Target, an HPr domain-containing protein from Mageeibacillus indolicus: MKIGKILFKSTTDIVNFVHIVNRYPYRIDLVSGNYRVDGKSIMGIFSLPLSTAVQFEIYADDCTDLTQALQPFVVA

Starting antibody Fv: VH: QVQLQESGPGLVAPSQSLSITCTVSGFSLTSSVINWVRQPPGKGLEWLGMIVITGKTYYNSALKSRLSISKDNSKSQVFLKMNSLHTDDTARYYCARIESPKSTYWGQGTTLTVSS VL: DIVLTQSPASLSASVGETVTITCRASGNLEQFVAWYQQKQGKSPQLLVYSSDNLVDGVPSRFSGSGSGTQYSLKINSLQPEDFGSYYCQHFSRDSLTFGGGTKLEIK

Co-folded model of the target and the binder:
Amino acid sequence: MKIGKILFKSTTDIVNFVHIVNRYPYRIDLVSGNYRVDGKSIMGIFSLPLSTAVQFEIYADDCTDLTQALQPFVVA
Amino acid sequence: QVQLQESGPGLVAPSQSLSITCTVSGFSLTSSVINWVRQPPGKGLEWLGMIVITGKTYYNSALKSRLSISKDNSKSQVFLKMNSLHTDDTARYYCARIESPKSTYWGQGTTLTVSS
Amino acid sequence: DIVLTQSPASLSASVGETVTITCRASGNLEQFVAWYQQKQGKSPQLLVYSSDNLVDGVPSRFSGSGSGTQYSLKINSLQPEDFGSYYCQHFSRDSLTFGGGTKLEIK
Repeated sequence: MKIGKILFKSTTDIVNFVHIVNRYPYRIDLVSGNYRVDGKSIMGIFSLPLSTAVQFEIYADDCTDLTQALQPFVVA
Repeated sequence: QVQLQESGPGLVAPSQSLSITCTVSGFSLTSSVINWVRQPPGKGLEWLGMIVITGKTYYNSALKSRLSISKDNSKSQVFLKMNSLHTDDTARYYCARIESPKSTYWGQGTTLTVSS
Repeated sequence: DIVLTQSPASLSASVGETVTITCRASGNLEQFVAWYQQKQGKSPQLLVYSSDNLVDGVPSRFSGSGSGTQYSLKINSLQPEDFGSYYCQHFSRDSLTFGGGTKLEIK
């Protein structure tokens, strides 16, 4: 399982993120506070408190292709 | 084994209020958005509104003044209330989880007839 | 609010024909378009999501396409089980919208 943090700076970021993750077979969850949603669900992501960075969790042994594609959203 | 099931009154008089309960299983309302959709006989699908994971609600602007959606996460239930019913509110009412290909599920719907 | 205009409203076709159903939007949908099939007396079933992604188990004779404000569902070589109603659908942060529907009937 790969974990990291991302920040959505705009609604466009959310749209682009969802398009990216839907091209890959891995299960990905986004976590913000007590809320957990399917990272492939744009309606789920819109439901999160997004003013701060959110955590992603990718349930795969090797997901380097996806984590590289997500770099534009990743924060420290 | 994700399931959504609507339960409602079946028949209601005009000017009265509708209350429909959506009972869900196989997933948590704290991680899912639930939509309400209706379909009048022989007509198309009409979105009514949704309740998102935080409990915030959004409504079809044409119906907003008459609609109320709420939920009880601990009971796995979502509630639709519609006031001031007319005969053209006669429809099949669905609750649905409409998110992604693996997260899109519809109830079978419950029929509401508005008639005196 | 985004308005979806679906055409045609009804369509008669024969088994073996190819048909195209269109969905035009009042604003850019950014490819967040889904297509549903609804058979008489049944709940809607998702066929296509994100404009052109086919749901697992949906026959390959179905395809979605489009960008911006214009999207299409194409059904190649119609089969008897394909007759029914079809809806395009879009969602945004605060709303969800269906097209008016297309009833596809056997000629």

The site spans a helix bearing V15 and H19, a strand running through Y35 and D38, and a second helix presenting I42, M43, F46 and S47. Antibody residues are marked HC (heavy chain) or LC (light chain) and numbered sequentially along each chain; unmarked residues belong to the target. Each variant is compared with the parent, the best design so far. All structures and outcomes are computed, and none has been confirmed by experiment.

## Variant 1: HC 54

Does HC T54K strengthen the predicted hold on the target?

Result: No, predicted binding weakens. In the parent, this CDR-H2 threonine rests against Y35. The variant has no reliable pose, but a long, charged lysine may be a poor substitute for that compact contact.

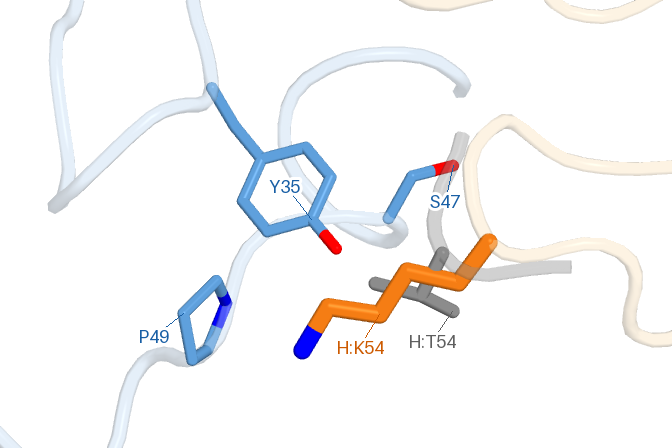
HC T54K near Y35, S47 and P49, with the old side chain gray, the new one orange and target residues blue. The close-ups each come from a single predicted structure, whose polar contacts are dashed; the text counts only contacts that most of the models share.

## Variant 2: HC 54

Should HC T54S go into affinity maturation?

Result: No, it is expected to undermine binding. Serine keeps the hydroxyl but lacks threonine's methyl group, which may help cover Y35. The pose is too uncertain to check this.

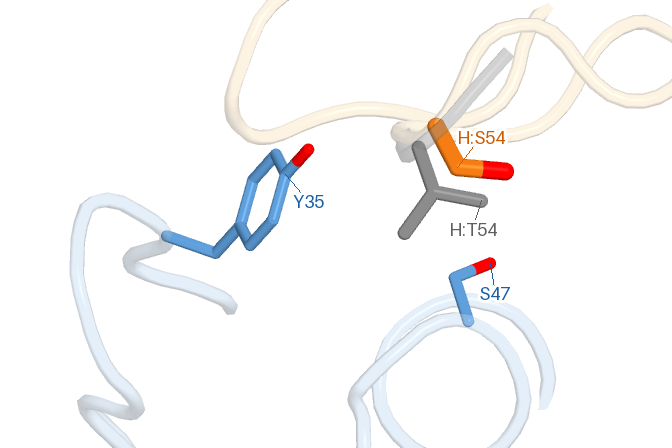
HC T54S near Y35 and S47.

## Variant 3: LC 96

Would LC L96F disrupt binding?

Result: Yes, modelled binding suffers. The CDR-L3 leucine helps enclose M43, along with HC V33, HC M50 and LC F91. A rigid ring may crowd that enclosure, although no dependable pose emerges.

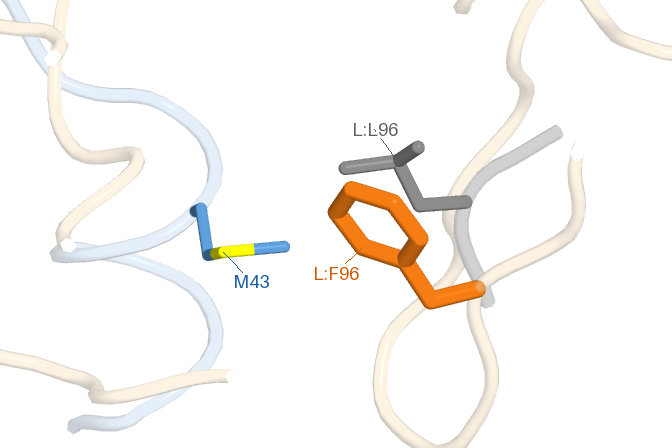
LC L96F beside M43.

## Variant 4: LC 49

Can LC Y49F be regarded as beneficial?

Result: No, it is predicted to be inconsequential, and the parent stays. Either ring at this framework position only grazes N22, so the hydroxyl appears to contribute little.

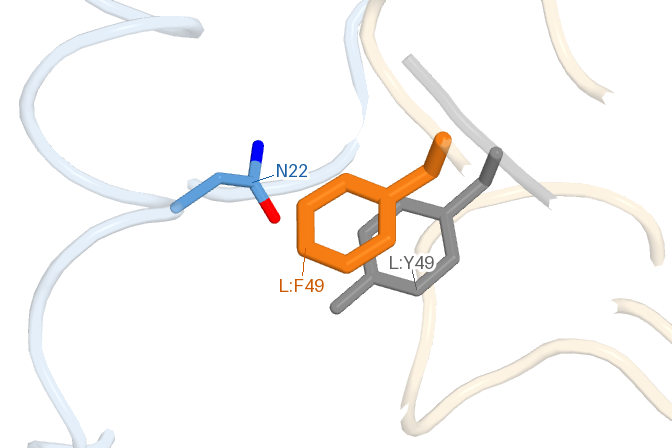
LC Y49F beside N22.

## Variant 5: HC 99 and 103, LC 91

Is HC E99F/S103G with LC F91Y likely to hurt the interaction?

Result: Yes, the predicted harm is large. In CDR-H3, HC E99 hydrogen-bonds to S41, which phenylalanine's side chain cannot do, and HC S103 skims D38. Tyrosine adds a hydroxyl where LC F91 meets nonpolar I42 and M43. The variant cannot be placed reliably, and no single replacement can be blamed.

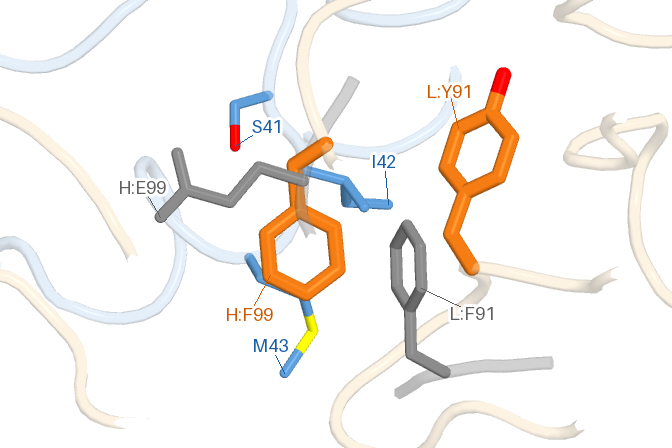
HC E99F and LC F91Y near S41, I42 and M43.

## Variant 6: HC 52 and 98, LC 91

What is the binding outcome of HC V52I/I98S with LC F91Y?

Result: Impaired binding is predicted. HC V52, which lies against S47, grows larger, while HC I98 and LC F91 become more polar near M43. That polarity may be unwelcome, but the pose is uncertain and the effects cannot be separated.

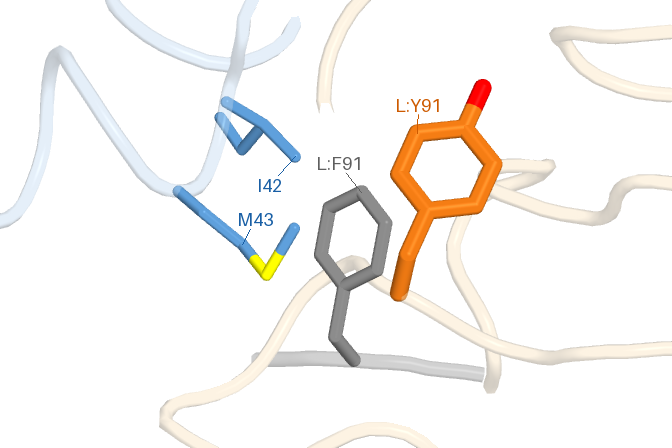
LC F91Y beside I42 and M43.

## Variant 7: LC 91

Does LC F91L tighten the predicted grip?

Result: No, computed binding stays roughly where it was, and the replacement is not kept. Leucine preserves the packing on I42 and M43 and also reaches F46, while HC S100 settles against K40 and LC Y49 against N22. Nonpolar bulk seems sufficient here, with or without a ring.

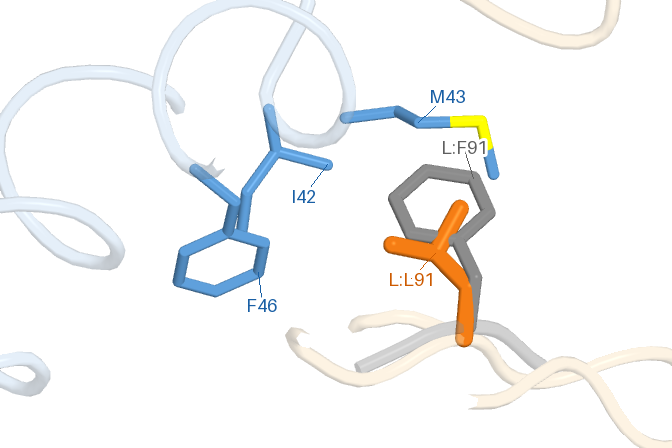
LC F91L among I42, M43 and F46.

## Variant 8: HC 53

Does HC I53N belong in affinity maturation?

Result: No, it is expected to undermine binding severely. The CDR-H2 isoleucine fits against Y35, V37 and S47. Asparagine is similar in size but polar, so it probably suits this largely hydrophobic patch poorly. No trustworthy pose is available.

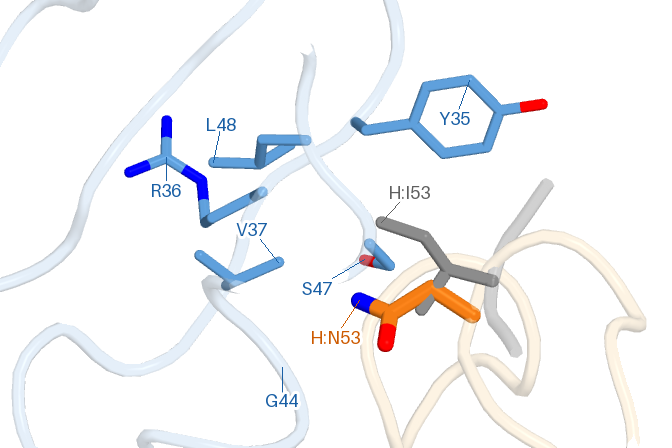
HC I53N near Y35, V37, S47 and L48.

## Variant 9: HC 33 and 54, LC 49

Would HC V33N/T54V with LC Y49L disrupt binding?

Result: Yes, binding is predicted to weaken. An amide replaces the CDR-H1 valine that touches M43, HC 54 loses its hydroxyl beside Y35, and LC 49 loses its ring near N22. Any of these could contribute, and the new contacts remain unresolved.

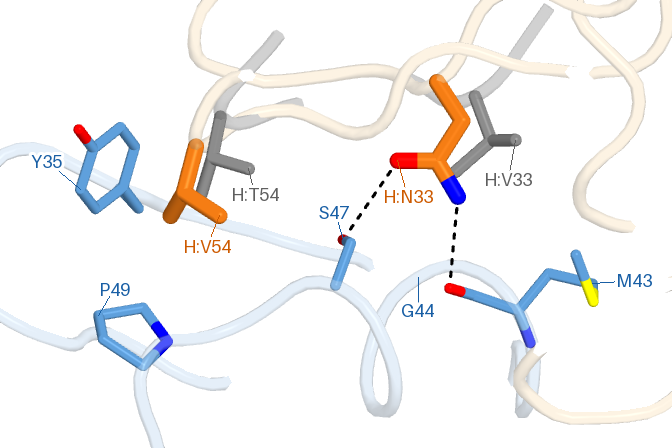
HC V33N and HC T54V near Y35, M43, S47 and P49.

## Variant 10: LC 32

Can LC F32L be considered beneficial?

Result: Yes, it is predicted to help, and the variant becomes the parent. The CDR-L1 phenylalanine contacts V15, V18, H19 and I42, whereas leucine contacts V15 and F46. LC E30 stops packing on V15, but LC R93 gains a hydrogen bond to the F46 backbone. The smaller side chain may let the light chain seat more comfortably.

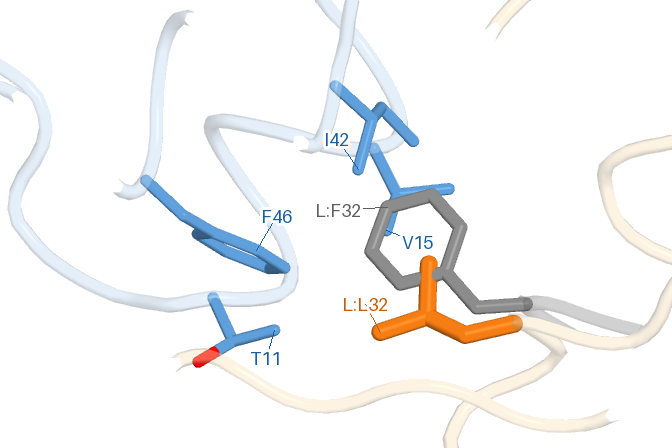
LC F32L near T11, V15, I42 and F46, with the old binder laid onto the new pose.

## Variant 11: HC 52

Is HC V52Y likely to hurt the interaction?

Result: No, it should help according to the prediction, and it is carried forward. Valine reaches only S47, while tyrosine also lies against F46, and HC T54 now meets P49. The broad ring plausibly covers hydrophobic surface beyond valine's reach.

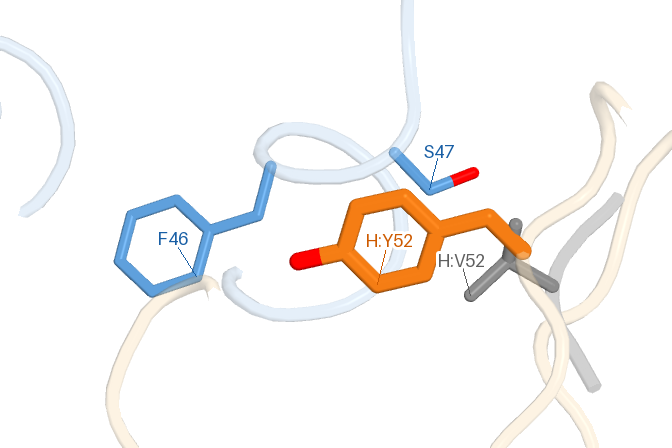
HC V52Y beside F46 and S47.

## Variant 12: HC 52

How does binding fare with HC Y52A?

Result: Modelled binding is impaired, so tyrosine stays. Alanine retains S47 but loses F46, and LC F91 also loses its contact with F46. New contacts from CDR-L1 to V15 and H19 do not appear to compensate, supporting the idea that covering F46 matters.

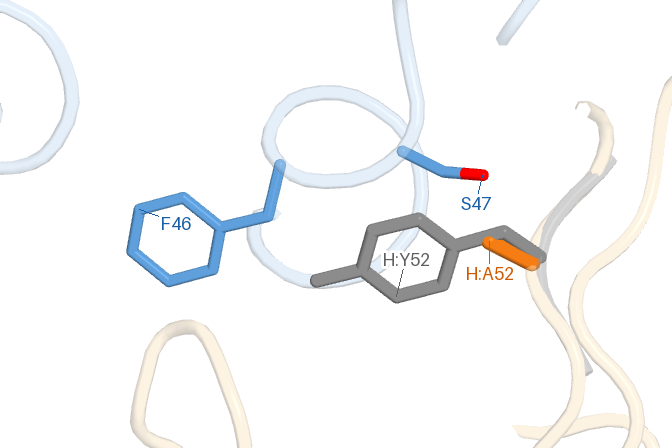
HC Y52A beside F46 and S47.

## Variant 13: HC 53

Does HC I53V strengthen the predicted hold?

Result: Yes, computed binding strengthens, and valine joins the parent. Both side chains touch Y35, S47 and L48. Elsewhere, HC T30 gains packing on Y35, HC I98 on M43 and LC E30 on V15. Trimming one carbon while staying hydrophobic may let the neighbouring loops move closer.

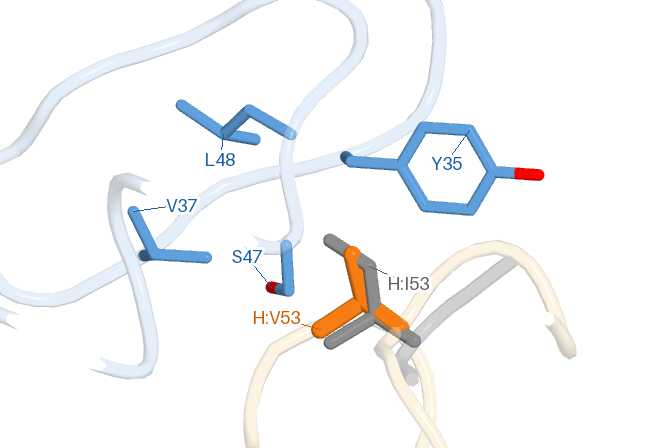
HC I53V among Y35, V37, S47 and L48.

## Variant 14: HC 52, LC 91 and 93

Should HC Y52L with LC F91W/R93E go into affinity maturation?

Result: No, the set is expected to undermine binding. HC 52 and LC 91 both lose F46, and HC I98 and LC L96 lose M43. LC E93 keeps F46 and hydrogen-bonds to T11, HC V53 forms a backbone hydrogen bond with S47, and HC M50 picks up M43. The lost hydrophobic packing may outweigh such gains, though no replacement is isolated.

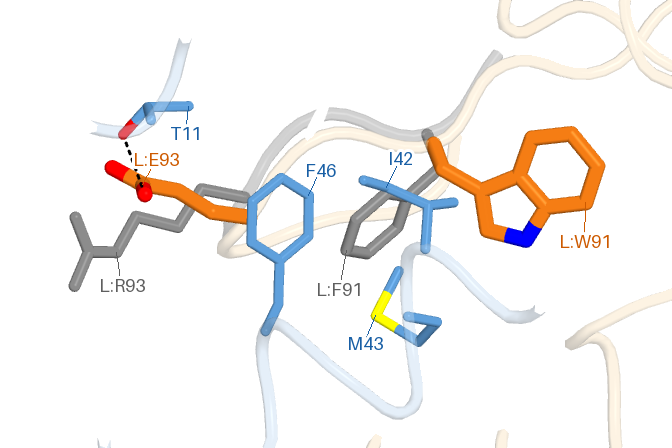
LC F91W and LC R93E near T11, I42, M43 and F46.

## Variant 15: HC 100, LC 53 and 94

Would HC S100T with LC N53L/D94S disrupt binding?

Result: No, predicted binding is enhanced, and all three replacements are kept. HC T100 preserves serine's hydrogen bond to D38 and adds packing on K40 and S41. In CDR-L2, LC N53 only brushes N22, whereas leucine lies against N22 and R23. LC 94 makes no lasting contact before or after. HC M50 gains M43, while LC Y49 eases away from N22. The added packing is a plausible cause, but the credit belongs to the set.

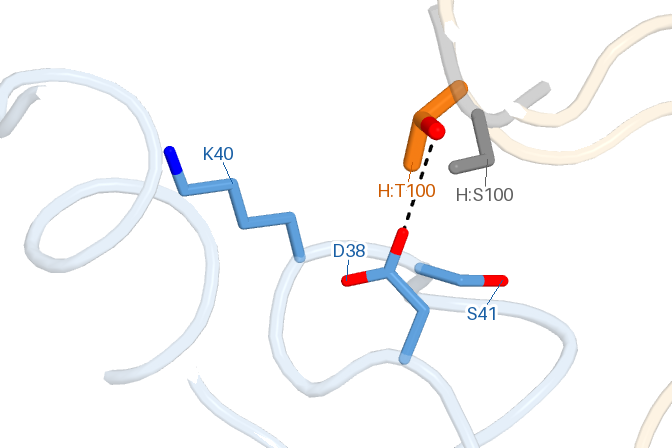
HC S100T beside D38, K40 and S41.

## Variant 16: HC 98

Can HC I98V be counted as beneficial?

Result: No, it is detrimental in the model. Isoleucine packs against M43, which the shorter valine scarcely reaches. Although LC L32 gains I42, the extra carbon seems necessary to complete the enclosure of the methionine.

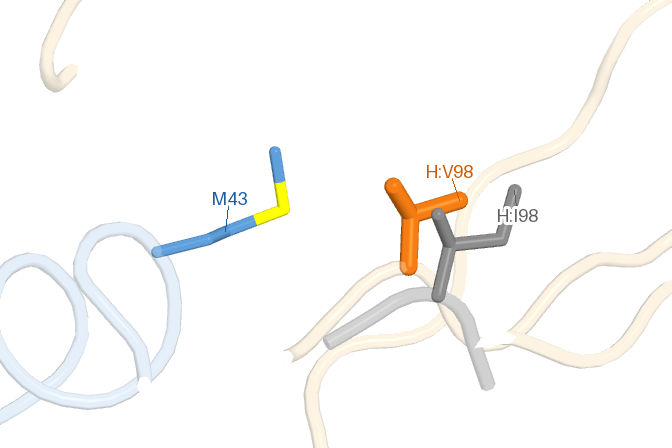
HC I98V beside M43.

## Variant 17: HC 53

Is HC V53L likely to hurt the interaction?

Result: Yes, it is predicted to hurt. Leucine keeps Y35 and S47 but trades L48 for V37. HC M50 loses M43, while LC L32 gains I42. Given the results with isoleucine and asparagine, this position seems to prefer a compact hydrophobic side chain.

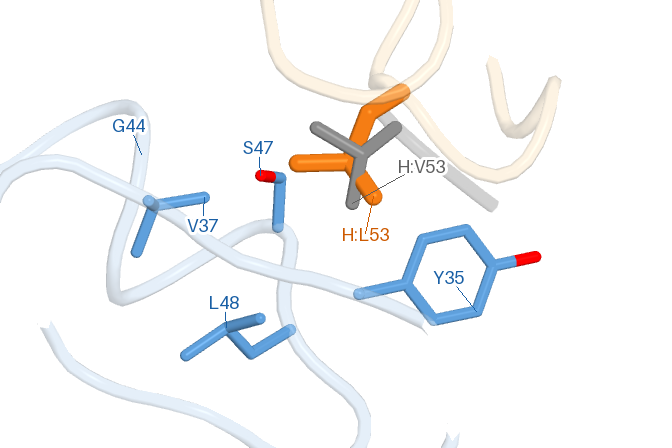
HC V53L near Y35, V37, S47 and L48.

## Variant 18: LC 49

What does LC Y49H do to binding?

Result: Computed binding is impaired. Tyrosine grazes N22, and histidine makes only glancing contact with V18, N22, K40 and I42. HC P101 gains D38 and K40, and HC E99 exchanges packing on S41 for a backbone hydrogen bond, but HC T30 loses Y35 and HC M50 loses M43. Since phenylalanine is tolerated, the smaller, more polar ring may be shifting the pose.

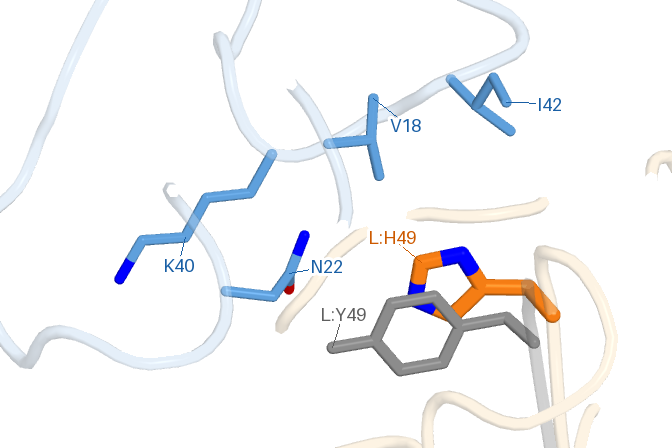
LC Y49H near V18, N22, K40 and I42, with the old binder laid onto the new pose.

## The resulting design

The best design is variant 15, which carries HC V52Y/I53V/S100T and LC F32L/N53L/D94S. It is predicted to bind far better than the starting antibody, and its interface is modelled with confidence.

Final sequence: VH: QVQLQESGPGLVAPSQSLSITCTVSGFSLTSSVINWVRQPPGKGLEWLGMIYVTGKTYYNSALKSRLSISKDNSKSQVFLKMNSLHTDDTARYYCARIETPKSTYWGQGTTLTVSS VL: DIVLTQSPASLSASVGETVTITCRASGNLEQLVAWYQQKQGKSPQLLVYSSDLLVDGVPSRFSGSGSGTQYSLKINSLQPEDFGSYYCQHFSRSSLTFGGGTKLEIK

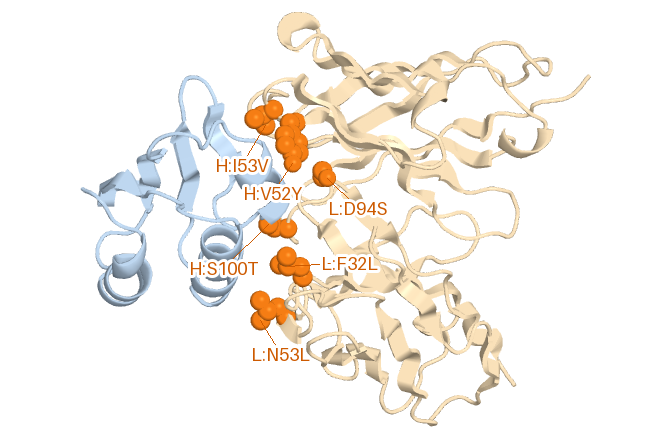
The whole final complex, with the target pale blue, the binder pale orange and side chains that differ from the start as orange spheres.

## What this target wants

The predictions favor a close hydrophobic fit around the helix carrying M43 and F46. HC V33, HC M50, HC I98, LC F91 and LC L96 surround M43, while HC Y52, LC F91 and LC R93 cover F46. HC 52 does best with tyrosine's large ring, HC 98 needs isoleucine's reach, and LC 91 accepts phenylalanine or leucine.

Beside Y35, they favor compact, branched side chains: valine at HC 53 and threonine at HC 54. Beside V15, leucine outperforms phenylalanine at LC 32.

At the polar rim, the favored design has HC T100 hydrogen-bonding to D38, HC E99 against S41, LC L53 along N22 and R23, and a salt bridge from LC D52 to R23. These contributions are not tested singly.

The predictions argue against asparagine or leucine at HC 53, lysine or serine at HC 54, shortening HC 52 or HC 98, phenylalanine at LC 96 and histidine at LC 49. Added contacts elsewhere are a poor trade when they come at the cost of packing on M43 or F46.